Side-chain replacements in a minibinder against a GT2 family glycosyltransferase

The target was a GT2 family glycosyltransferase from Cyclobacteriaceae.

Target sequence: MINVLICAFQSGINELASSLPEPKDTVNYFISWQGENIASLPVPSGLANRSDVKLSRLEGKGLSKNRNNCIRIAKEYQAYGYFLIADEDVNFLDGFENQIENAFATHSEADLLCFQVKSKEENNPFKNYPLKSHSVSLKSIDRISSVEIAGKMEVLDQVRFDVRLGLGADFPSGEETAFLADCIRSGKRIIYCPAAIVSHPFETSGKRRVNMFSDQALQLVGGRSYRIYGPKISQVFFFYSAIKNFGKYRNTRSFFSYLKQLHRGVRKFKKLENG

Starting binder sequence: EDDDFDDDGAFFAGLLGNASPAEFMRAMLRKFRSVYEEAKKMHGREAREDAKALKRILKQFEEISRDVERDPSFSMESVIERLASIFLRELRRR

Predicted complex (target, then binder):
């Protein structure tokens, strides 16, 4: 059984109603529909009439809260087999469910698999992926997107998304990286699989942010890196970052001022509650 | 030449995963010496204090680098612990 865990936000639910694959006995869809005044909004008929779809509303914001609500639904329905993390704007490639099952059969040691994503617009790999399978460790998790992640349902008995991270949180990125880091720390084995299972809208990162070395930007990097890598590795990373970028920031702040902002981010992160 | 700022995490993780402790320390030292030489040229009280701290850190990096060159069984975890300890100590001085 493949259990697709879909986070939708506000009007984004309408795209799901038109994009889900035809029902199959081997696939269930669990949708967490987040937004403002969400209790008063009708479920699209294309979703409401499907027995392979289970939907729950979640008032408010925060991508990690939405993902955790989706996990809650799947567990309430006693979902078994494998999960796939998805968003409302993901299309599923033909045979994606068989690819996931075959990959877990091939990698019987894996608790989680990370796949490739294709661009919807160009039907090309979404990023520059490695050609061969490999084990994923704390040293390689920072390039993995949430919609690439599949796992055994048992993983979700012990690991949740950190609500301090992700879109709509004080630290608006890194939620998938932290999730995978927690899996590794819990003894779970992660394998990268060089196969595409979904497509996603192309996102251009074409414009450099002028403020990449602002106090706020550094604080986000600091808190996120501390959470993902822990106190020792993040310290070495902070000094590496300060060394590597010195030529770019030295005219606006000193070396230790740069480190100070990273550590302010660590303190800001530590003050937040994990829900 | 061109720094890919968005790849800092990926580069660092790749270095940790693929480099020996000796290779890691050599790469870190080469870049750090360059930064220290640039920092020495900067003016002002804050810049002078930074240069003093960088000099102290650089000496300790050089000692770690010699240790890992002499002992190929030196673990990356031990390197990370020693480096983190140095960095935390210097931050506390500030």

All structures and outcomes described here were computed from models of the binding interface, not measured.

The first design combined F32→Y and E81→S, and predicted binding was unchanged from the starting baseline. On binder helix 2, tyrosine packed against the target's I243 as phenylalanine had. On helix 4, serine replaced a salt bridge to the target's K232 with a hydrogen bond, suggesting that the charge pair was dispensable. Neither replacement was kept.

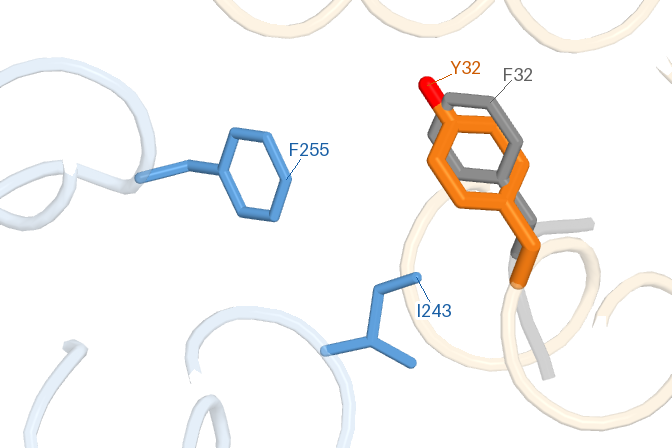
F32→Y beside target I243 and F255, with the old side chain gray, the new one orange and target residues blue. Each close-up shows one of several predicted models, with close polar atoms joined by dashes; the text follows the consensus of the predictions, so the two can differ.

G17→K with A39→K gave a predicted loss and was discarded. Position 17, on helix 1, only grazed the target's K139 before and after. On helix 2, K39 packed against target F246, which alanine had scarcely reached, while binder M42 lost its contact with target R250. Added positive charge near K139 and R250 may have been unfavorable, though neither lysine could be blamed individually.

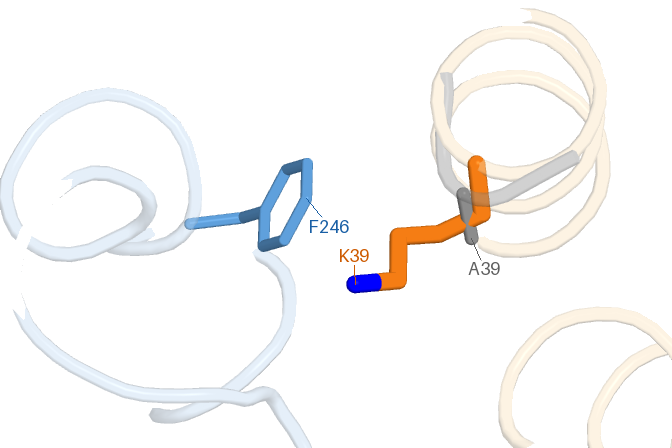
A39→K beside target F246.

With K31→Y and E38→Y, both on helix 2, predicted binding stayed level. Y31 still lay against the target's I243. Y38 packed on target F246 and R250 but gave up the glutamate's salt bridge to R250. Aromatic packing may have offset that loss, and the baseline stood.

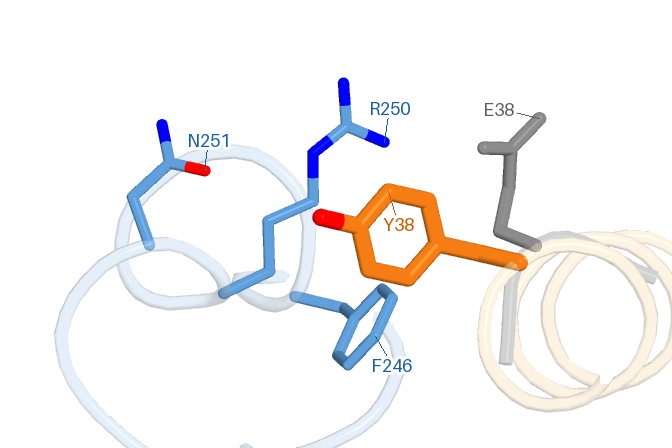
E38→Y with target F246, R250 and N251.

The calculation was indifferent to F24→Y plus L91→Y. Either ring at position 24, on helix 2, only brushed the target's V236. On helix 4, Y91 retained the leucine's contacts with target L259 and H263 and also reached K260. There appeared to be room for a ring, but no reason to keep it.

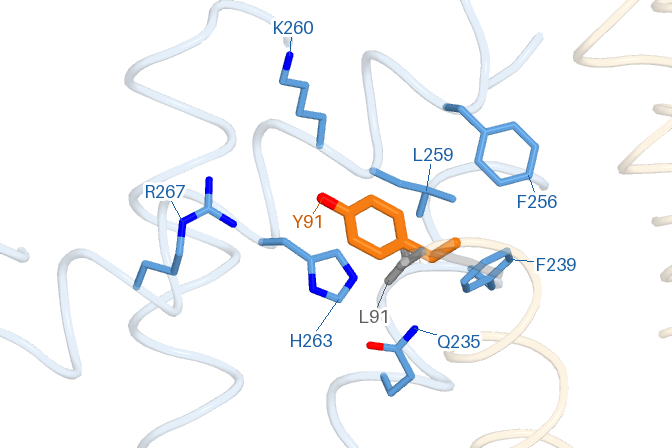
L91→Y among target residues including L259, K260 and H263.

D8→L and D50→E also left predicted binding unchanged. On helix 1, leucine lost the salt bridge to the target's K244, stayed on F237 and reached D142 and Y229. On helix 3, the longer glutamate preserved hydrogen bonds to target S254 and the backbone of F255 and F256, so either acid seemed to suit that site. The baseline remained.

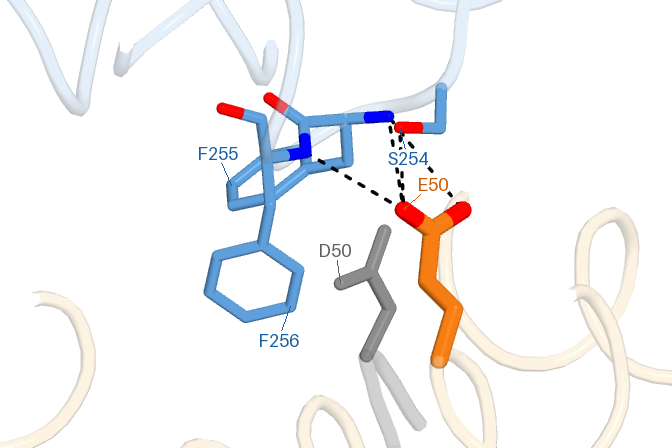
D50→E with target S254, F255 and F256.

Pairing L16→Y with E46→H produced neither a predicted gain nor a loss. The tyrosine, on helix 1, added the target's L138 to existing contacts with K139 and I233. The histidine, on helix 3, still touched target S254 but no longer hydrogen-bonded to it. Both were set aside.

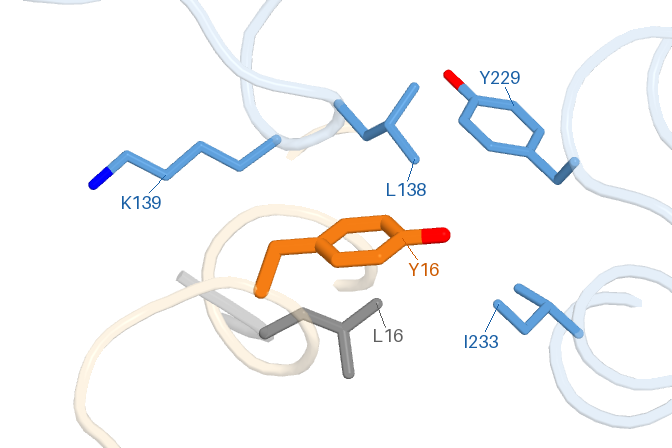
L16→Y with target L138, K139, Y229 and I233.

D3→E and D7→T made no difference to predicted binding. Neither of these helix 1 positions held a steady contact with the target before or after, which probably explained the tolerance. Neither replacement was carried forward.

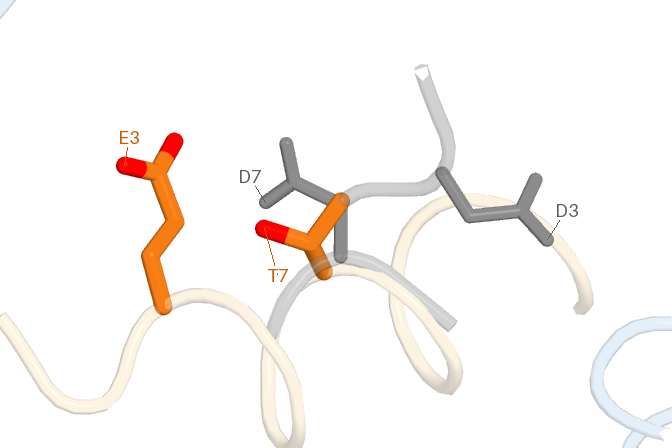
D3→E and D7→T, with the old binder laid onto the new pose and no target residue close enough to draw.

For F5→Y with R94→W, the prediction was again unchanged. Position 5, previously without a steady partner, formed a backbone hydrogen bond with the target's R143. At the binder's C-terminus, tryptophan lay against target F256 as arginine had. Meanwhile, binder E46 and D50 lost their hydrogen bonds to target S254. The baseline was retained.

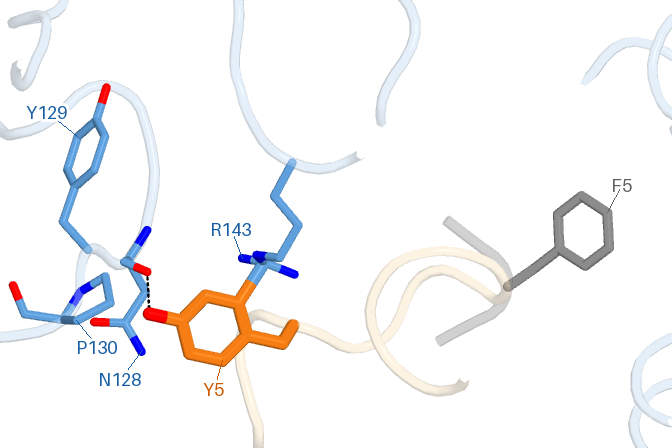
F5→Y near target N128, Y129, P130 and R143, with the old binder laid onto the new pose.

L16→Y returned alongside R94→M, and predicted binding held steady. Y16 again added the target's L138, and M94 took over the contact with target F256. Arginine, tryptophan and methionine could all rest there, suggesting that position 94 needed no particular charge or ring. This pair was also dropped.

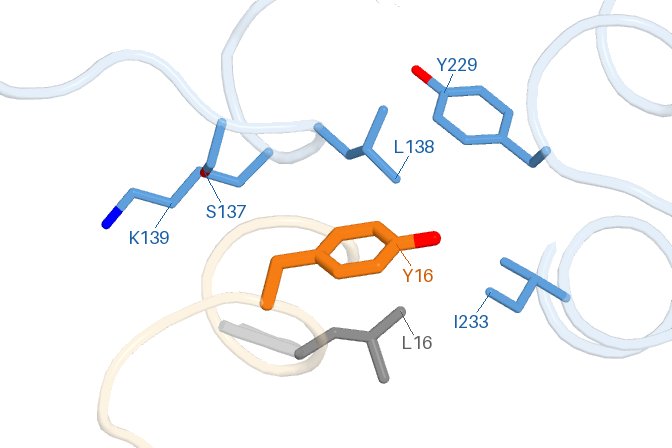
L16→Y near target residues including L138, K139 and I233, with the old binder laid onto the new pose.

A design carrying F5→D and I80→W was neither favored nor disfavored by the calculation. Position 5 remained without a steady contact. On helix 4, isoleucine had packed against the target's K232, I233 and V236, whereas the bulkier tryptophan kept only V236. The contacts did not explain why this cost nothing, and the baseline stayed.

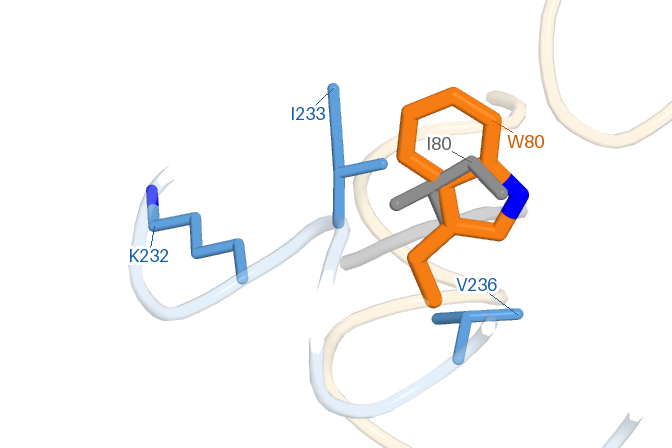
I80→W beside target K232, I233 and V236.

K31→E together with A39→M improved predicted binding and became the new baseline. Where K31 had packed on the target's I243, glutamate formed a salt bridge with K244. Methionine extended from helix 2 onto target F246 and F255, a patch alanine had hardly touched. The pose shifted, with binder M42 gaining target F246 and binder D8 losing its bridge to K244. A flexible, uncharged side chain plausibly suited these rings better than the earlier lysine, but the two replacements' contributions were not separated.

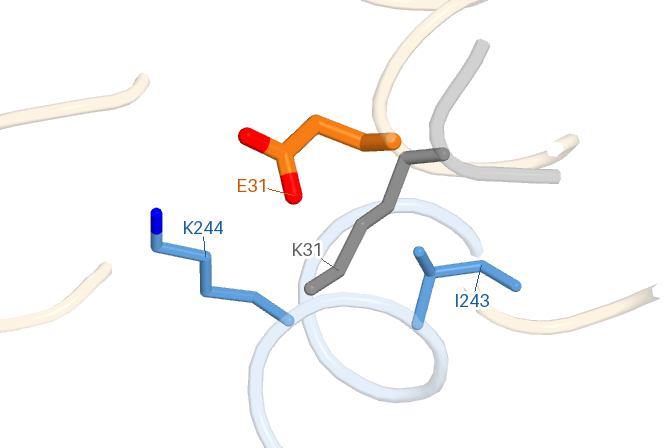
K31→E beside target I243 and K244.

On that baseline, D8→A and E46→Q brought a predicted gain, and both were adopted. D8, by then hydrogen-bonded to the target's N245, gave way to a methyl group packed on F237. Q46 stayed against target S254 without the glutamate's hydrogen bond, and binder L15 gained contact with target Y240. Removing charges may have made these surfaces easier to bury. However, leucine and histidine at the same positions had brought no gain before the pose shifted, so charge removal alone was not a sufficient explanation.

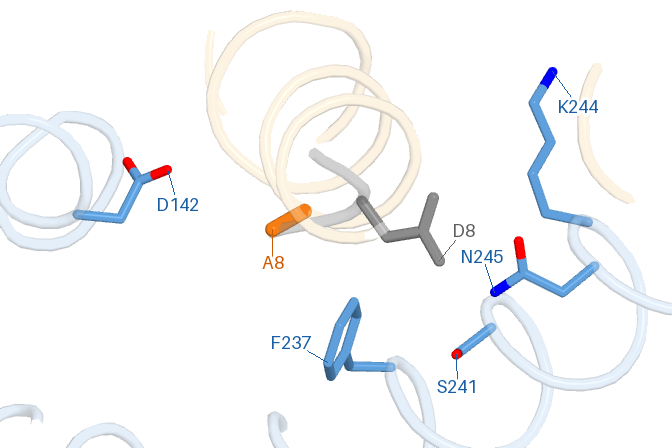
D8→A with target D142, F237, S241, K244 and N245.

Predicted binding did not move with D7→N and E38→M. In this baseline, D7 had joined the interface, packing on the target's F237 and K244 and hydrogen-bonding to S241 and N245. Asparagine kept K244 and the N245 bond, and traded F237 for Y240. M38 retained target F246 but lost R250, again suggesting that this salt bridge was expendable. Neither was kept.

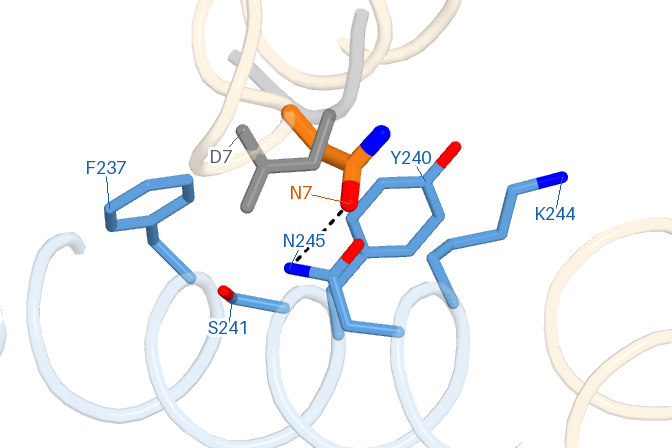
D7→N with target F237, Y240, S241, K244 and N245.

F5→Q plus A27→L was likewise neutral in the calculation. Glutamine skimmed the target's D142 and R143, much as phenylalanine had skimmed R143. On helix 2, leucine just reached target Y240, where alanine had had no steady contact. Both seemed too peripheral to matter, and the baseline held.

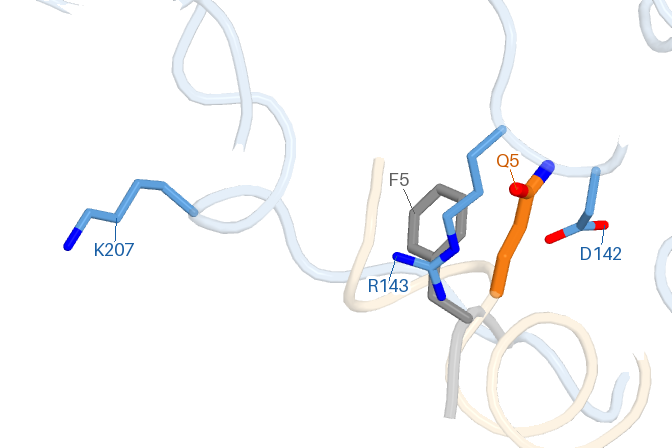
F5→Q near target D142, R143 and K207.

F12→L and G14→R, both on helix 1, left predicted binding where it was. The smaller leucine kept the target's Y229 and I233 but lost K139 and F237. Binder A8 gained contact with Y229, perhaps in compensation. Position 14 had no steady partner as glycine or arginine. The pair was not adopted.

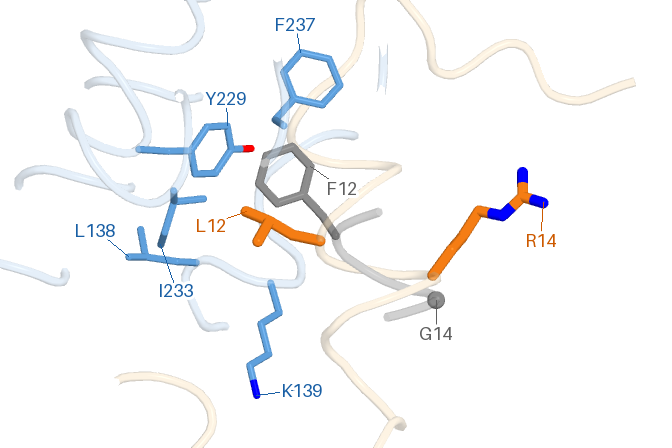
F12→L and G14→R with target L138, K139, Y229, I233 and F237.

After E31→S and A53→P, predicted binding was unchanged and the baseline was kept. Serine gave up the salt bridge to the target's K244 and only grazed I243. On helix 3, proline packed against target F256 as alanine had. Tolerance of the lost bridge hinted that M39 mattered more than E31 in their joint gain, although the accompanying proline left this uncertain.

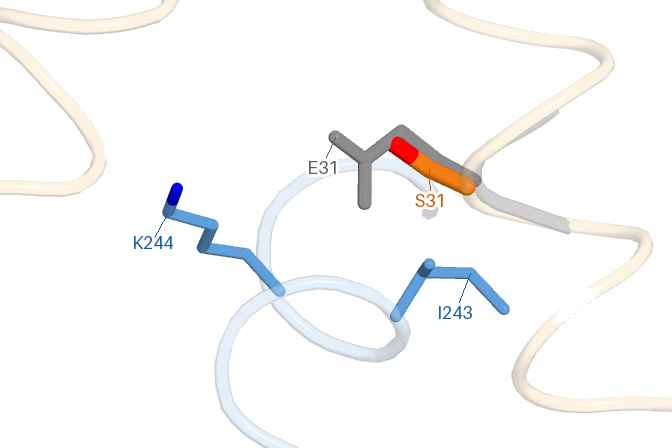
E31→S beside target I243 and K244.

The best design carried K31→E, A39→M, D8→A and E46→Q, and its predicted binding was greatly improved over the start, with a confidently modelled interface.

Final binder sequence: EDDDFDDAGAFFAGLLGNASPAEFMRAMLREFRSVYEEMKKMHGRQAREDAKALKRILKQFEEISRDVERDPSFSMESVIERLASIFLRELRRR

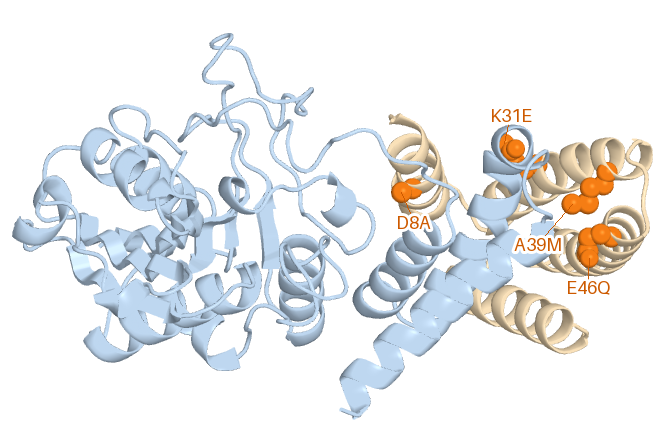
The final complex, with the target pale blue, the binder pale orange and side chains that differ from the start as orange spheres.

Overall, the predictions favored hydrophobic coverage of the target's helical face. Binder A8, F11, F12 and L15 covered the patch around target I233, F237 and Y240. Binder F32, V35, M39, M42 and L54 covered target I243, F246 and F255, while I57, I80, L83, F87 and L91 lined target V236 and F239. Many of these positions were never varied, so their importance was inferred from contacts alone.

The favored pairs placed methionine at binder position 39 with glutamate at 31, and alanine at 8 with glutamine at 46. Hydrogen-bonding side chains at 7 and 50 suited target N245 and the F255 backbone, whereas salt bridges from 31, 38 and 81 each appeared dispensable. The calculation offered no reward for the larger aromatic replacements or for changes at peripheral positions such as 3, 5 and 14. The combination it disfavored, and the one to avoid, was lysine at both 17 and 39, near the target's own positive charges.